Designing a minibinder against a putative HxlR family transcriptional regulator from Actinomycetota

Target sequence: MATETTGETDGEPTPGRTDDLAYNVFARDCPSRDALRHITDRWGSLTLGALLDGTFRFNELRRRVAGVSEKMLAQTLHALERDGLVHRTAQHTNPPRVDYALTPLGDQVARQLRMLIDLVEDRMPQVMQAREQYDAQRPAG

Starting binder sequence: SEEEREARREFLRERNAIDAFFGAALAELRRRRREAGGEGRAEIEQNIAFARLLYEFLMSELIEDYLASQ

In silico complex, binder last:
């Protein structure tokens, strides 16, 4: 409204951007792009979220990430480990034990993902109300 | 072609979903930033930067997927 006269008053870019943004970091073969893809896909984000609760063996994680197949969880953990977000520790016990935990960077990423999800979930009633108002103003097609 | 129109509708639908999610998140973060002080403000700035990074990444992925489908 009046406080949004041009969108330039807050000094932050709006969605829709310009070509002067550092979008080269998102080039198709950029490692940062692969890491972002891994943390934003369904299994990556859910696995990171589950690991906020602690260190787990593979089958413990599988039970915590509802619906994930063994193959998908293994692929997910491999990608997250390769990106430096998850640490795999082989314990030399009898029998041997493999534990998965977040690295410091992985913990930081997982907490920020949790924060974003919580922010939107806290606002879902307002979002649903706005959607209902929008739909009510449009002629039914 | 009908295939091109369908791809465009899917692109627009996904763009609108990304805009709605990050619009809501950034609006709330900016509200919290106005109320915060000291170190609380610095953490919120990091959260804003992360949200903007994810927004730009997801939009870039969507655009590239759409262009690859042409």
């Amino acid at each position: 409204m009046a406080t949004e006269t041009t969108g330039e008053t807050d000094g932050e870019p709006t969605p829709g951007r310009t070509d002067d943004l550092a979008y080269n970091v998102f080039a198709r073969d950029c490692p940062s792009r692969d890491a972002l893809r891994h943390i934003t896909d369904r299994w990556g984000s859910l696995t990171l979220g589950a690991l906020l609760d602690g260190t787990f063996r593979f089958n413990e994680l599988r039970r915590r990430v509802a619906g994930v197949s063994e193959k998908m969880l293994a692929q997910t953990l491999h990608a997250l480990e390769r990106d430096g977000l998850v640490h795999r520790t082989a314990q030399h016990t009898n029998p041997p034990r493999v534990d998965y935990a977040l690295t410091p960077l992985g913990d930081q990423v997982a907490r920020q993902l949790r924060m974003l999800i919580d922010l939107v979930e806290d606002r879902m009633p307002q979002v649903m109300q706005a959607r209902e108002q929008y739909d009510a103003q449009r002629p039914a097609g | 072609s009908e295939e091109e129109r369908e791809a465009r509708r899917e692109f627009l639908r996904e763009r609108n979903a990304i805009d709605a999610f990050f619009g809501a998140a950034l609006a709330e973060l900016r509200r919290r930033r106005r109320e915060a002080g000291g170190e609380g403000r610095a953490e919120i700035e990091q959260n804003i930067a992360f949200a903007r990074l994810l927004y730009e990444f997801l939009m870039s992925e969507l655009i590239e997927d759409y262009l690859a489908s042409q």

All structures and outcomes here were computed rather than measured, so any effect on binding, however plausible, is only a prediction.

The first step swapped R to Q at position 30 and E to I at position 61, and ranked far worse than the starting design. The binder's R30 had no lasting target contact, but its E61, on helix 2, had formed salt bridges with target R33 and R37. The variant could not be placed reliably, perhaps because isoleucine cannot pair with those charges.

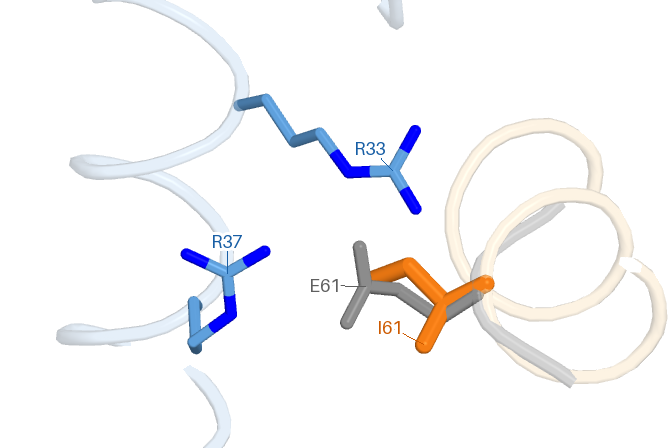
E to I at position 61 beside target R33 and R37, with the old side chain gray, the new one orange and target residues blue. Here and below, any dashes link polar atoms that lie close in one sampled model; the text goes by what most predictions agree on, which may be fewer bonds.

The next step, I to M at position 48 with E to N at position 61, brought a large predicted loss and no dependable pose. Binder I48 had made no regular contact. Asparagine is polar but short and neutral, so the missing charge at 61 was again the likelier cause.

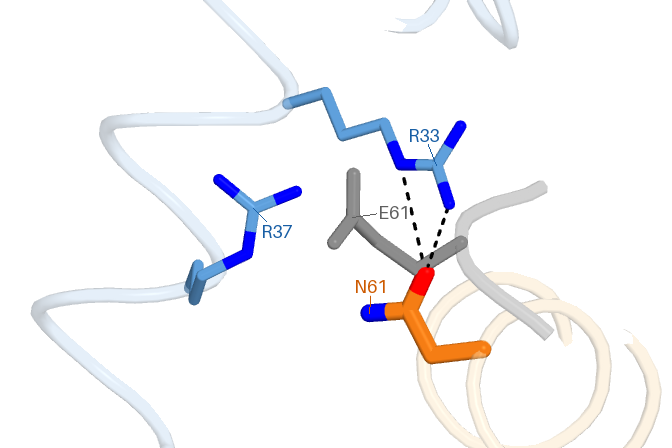
E to N at position 61, with target R33 and R37.

Swapping Y to H at position 55 and E to Y at position 56 ranked far worse. Binder E56 had rested against target Y23, while Y55 had no steady partner. The binding mode became uncertain, and the contacts did not show which swap was responsible.

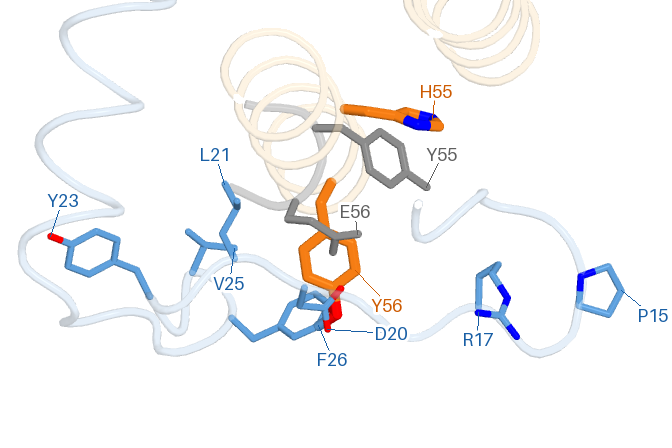
Y to H at position 55 and E to Y at position 56, near target L21, Y23, V25 and F26.

F to V at position 57, together with E to I at position 64, gave a large predicted loss. The binder's F57 ring had lain against target F26, R33, L36 and R37, and its E64 had paired with target R28 and R33. Losing either the broad ring or the acid could explain why no convincing pose remained.

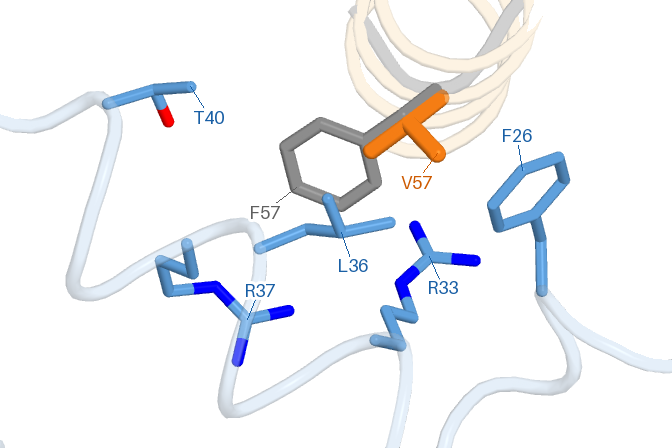
F to V at position 57 among target F26, R33, L36, R37 and T40.

The design with Q to E at position 46 and N to S at position 47 ranked better and became the incumbent. Binder residue 46 gave up a faint contact with target Q112, while residue 47 traded packing on target M115 for a hydrogen bond to Q112. The binder shifted, bringing its L29 against M115 and its A51 against target L116. The new bond or the new seating may have helped.

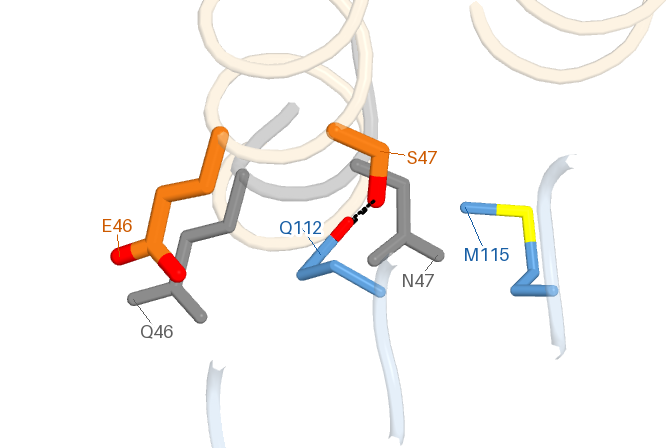
Q to E at position 46 and N to S at position 47, with target Q112 and M115.

A to F at position 17 and R to E at position 52 yielded a predicted gain, and both were carried forward. Neither position held a steady target contact before or after. The pose moved and binder L29 left target M115, so the contacts offered no explanation for the gain.

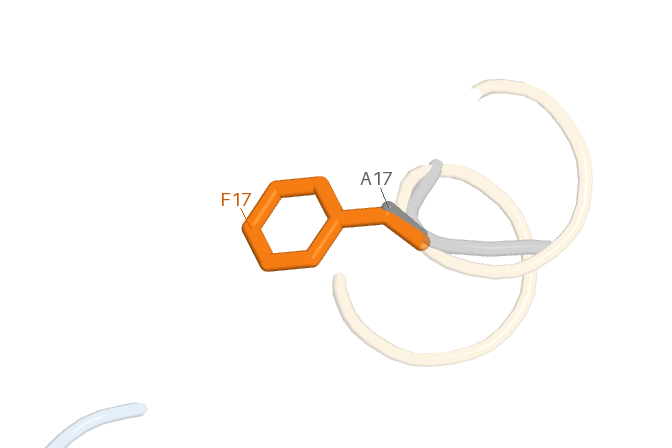
A to F at position 17, with no target residue near enough to be drawn.

With R to L at position 15 and F to Y at position 50, the design ranked far below the incumbent and had no trustworthy pose. Binder R15 had hydrogen-bonded to target Y134, which leucine's side chain cannot do. Binder F50 had nestled against target Q112, L113 and L116, a largely nonpolar spot that may have had no room or partner for a hydroxyl.

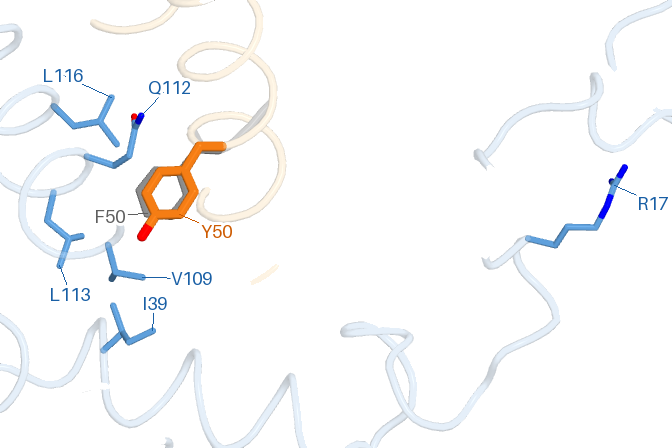
F to Y at position 50 among target I39, V109, Q112, L113 and L116.

A large predicted loss followed S to D at position 47 and F to L at position 57. The swaps put a charge where binder S47 had bonded to target Q112, and removed the ring lying on target V25, R33, L36 and R37. Either might have left the binder without its settled pose.

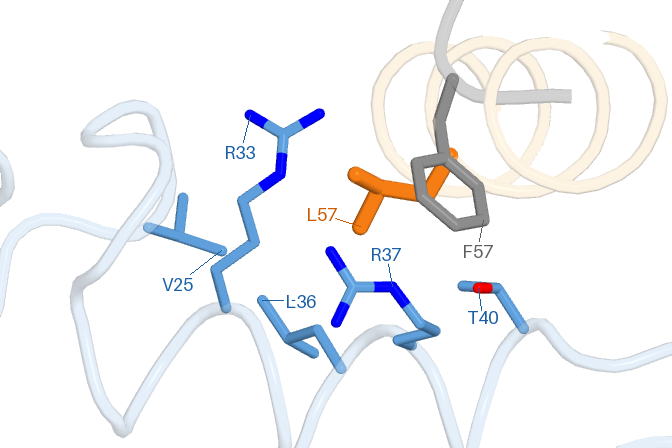
F to L at position 57, with target V25, R33, L36, R37 and T40.

A to K at position 20 with F to M at position 57 ranked worse. Binder A20 had grazed target V127 and R131, and lysine grazed only V127. Methionine kept contact with target R33 and L36 but not V25 or R37, suggesting that a flexible chain only partly replaced the ring. The pose shifted, and binder L29 regained target M115.

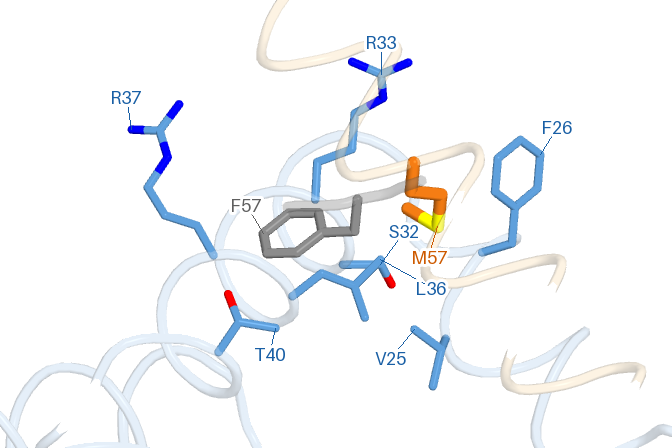
F to M at position 57, with target V25, R33, L36 and R37.

Swapping F to L at position 21 and E to L at position 64 produced a predicted loss. On helix 1, binder L21 still packed against target V120, as the phenylalanine had. Binder L64 only brushed target R33, whereas the glutamate had paired with target R28. A shift brought binder L54 onto target T40, but this apparently did not offset the lost salt bridge or the smaller side chain at 21.

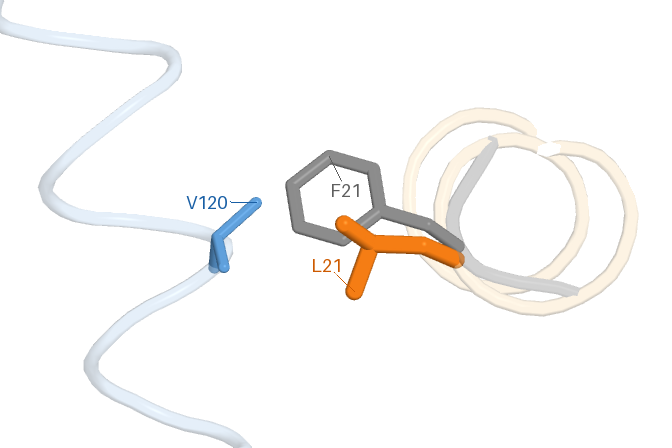
F to L at position 21 beside target V120.

The variant with A to M at position 20 and E to P at position 61 ranked far worse, and its placement was unreliable. Binder A20 had been only lightly in touch with target V127 and R131. Proline removed the acid facing target R33 and R37 and may also have distorted helix 2.

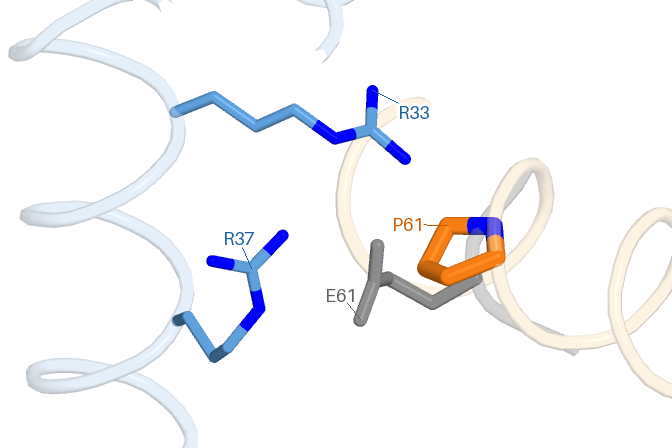
E to P at position 61, with target R33 and R37.

L to Y at position 54 and F to Q at position 57 led to a large predicted loss, with no credible pose. Binder L54 had sat at the edge of contact with target L36, T40, L113 and L116, where tyrosine may have been too bulky. Glutamine at 57 replaced a broad nonpolar face with a polar amide.

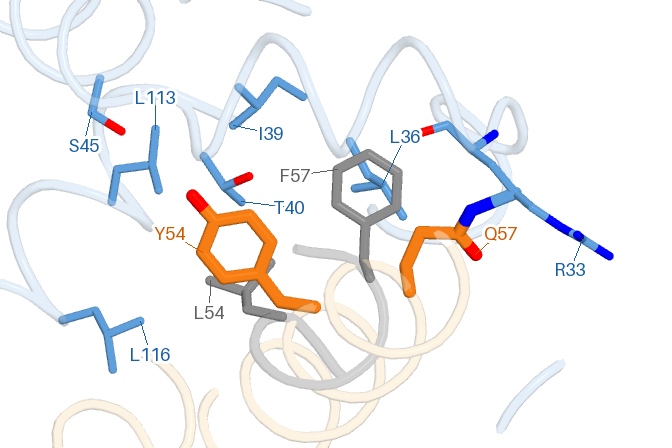
L to Y at position 54 and F to Q at position 57, near target R33, L36, T40, L113 and L116.

S to A at position 60 with E to N at position 61 ranked far worse. Alanine lost the hydrogen bond from binder S60 to target R33. Binder N61 hydrogen-bonded to target R37, but the salt bridges to R33 and R37 were gone. A neutral bond seemed a poor substitute for charge pairing, though the loss at 60 may have contributed.

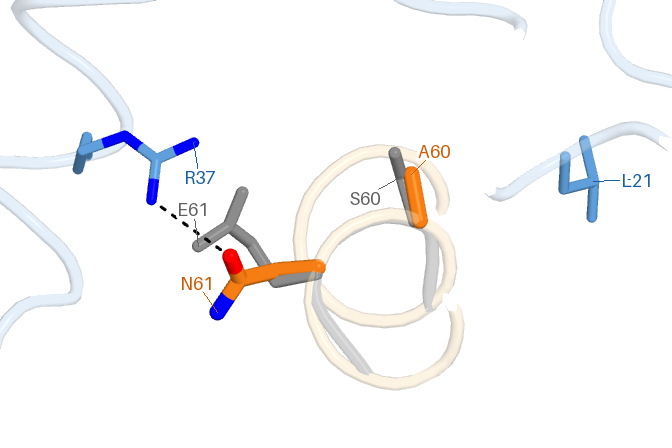
S to A at position 60 and E to N at position 61, with target L21 and R37.

R to K at position 15 and A to V at position 24 delivered a large predicted gain, making this design the incumbent. Binder residue 15 lost its hydrogen bond to target Y134. Where binder A24 had just reached target V127, valine fitted against target V120, R123 and M124. Binder F21 also gained target I117 and M128, and binder E14 formed a salt bridge with target R131. Closer nonpolar packing along helix 1 was the likeliest reason, although the valine was never tried alone.

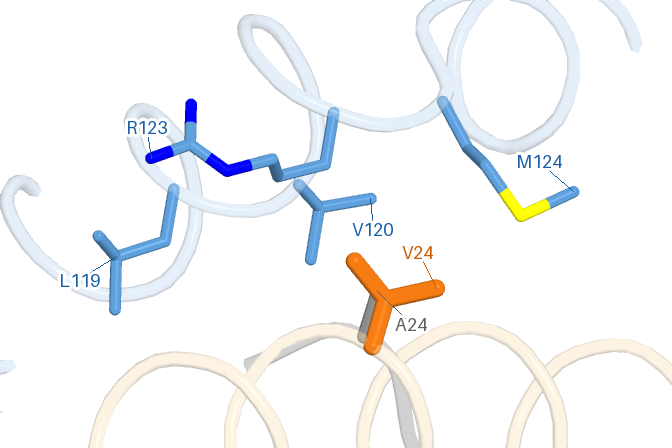
A to V at position 24, with target L119, V120, R123 and M124.

Swapping E to V at position 14 and E to D at position 28 ranked far worse. Binder D28 kept the packing on target L119 and R123 and the salt bridge to R123, but binder V14 could not pair with target R131. As the pose shifted, binder R13 left target Y134, and binder F17 lost the contacts it had by then made with target V127 and R131. The acid at 14 may have anchored this end of the helix, or the shorter acid at 28 may have pulled it out of position.

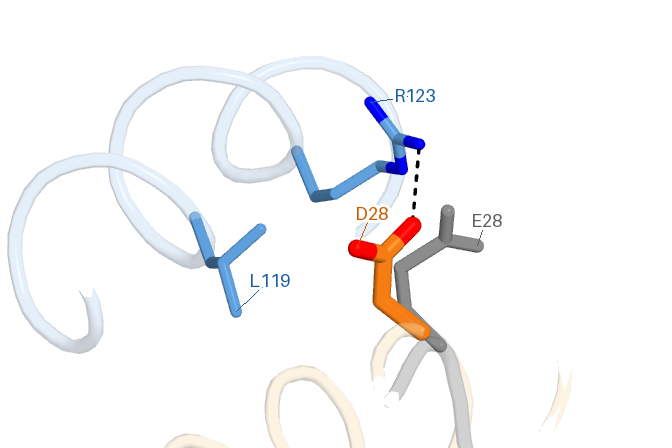
E to D at position 28, with target L119 and R123.

A to Y at position 25 plus R to E at position 31 resulted in a large predicted loss. Binder R31 had sat near the like-charged target R123, so an acid looked suitable there. Binder A25, however, had skimmed target L116, L119 and V120, and a tyrosine in that gap may explain why no reliable pose was found.

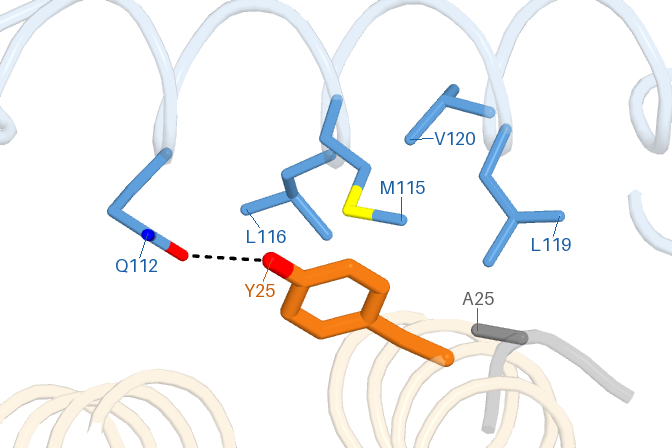
A to Y at position 25, facing target L116, L119 and V120.

S to T at position 47 with F to R at position 57 ranked far worse, leaving the pose unresolved. Threonine kept a hydroxyl where binder S47 had bonded to target Q112, but added a branch. Arginine replaced the ring on target R33, L36 and R37 with a positive charge that those arginines probably repelled.

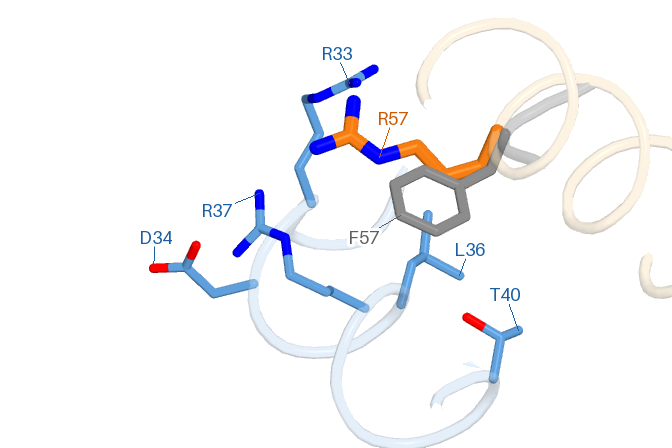
F to R at position 57, with target R33, D34, L36, R37 and T40.

The best design overall ranked far better than the start and had a confidently predicted interface. It carried R to K at position 15, A to F at position 17, A to V at position 24, Q to E at position 46, N to S at position 47 and R to E at position 52.

Final binder sequence: SEEEREARREFLREKNFIDAFFGVALAELRRRRREAGGEGRAEIEESIAFAELLYEFLMSELIEDYLASQ

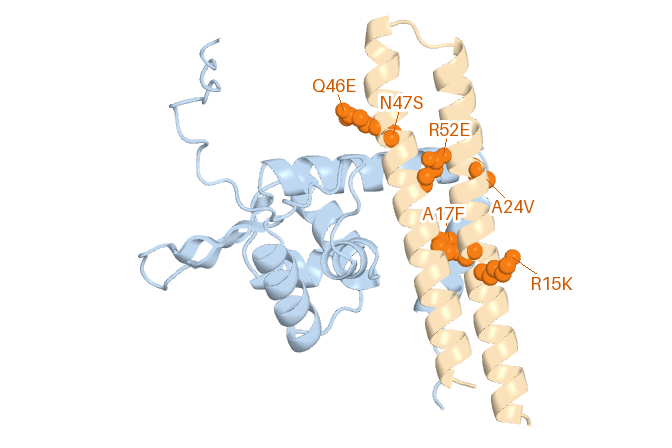
The final complex, with the target pale blue, the binder pale orange and the side chains changed from the start as orange spheres.

Because swaps came in pairs, the lessons for single positions were inferences. On binder helix 1, the predictions favored nonpolar side chains along the target surface from L116 to M128: rings at 17 and 21, valine at 24 and a small residue at 25. Glutamates at 14 and 28 met target R131 and R123. On helix 2, they favored serine at 47 for target Q112, phenylalanine at 50 against target L113 and L116, and phenylalanine at 57 across target R33, L36 and R37, with glutamates at 61 and 64 facing the nearby arginines.

Every variant that replaced binder F57, E61 or E64 ranked worse, most of them far worse. The predictions therefore favored keeping that ring and those acids, and avoiding tyrosine at the close-fitting positions 25, 50 and 54.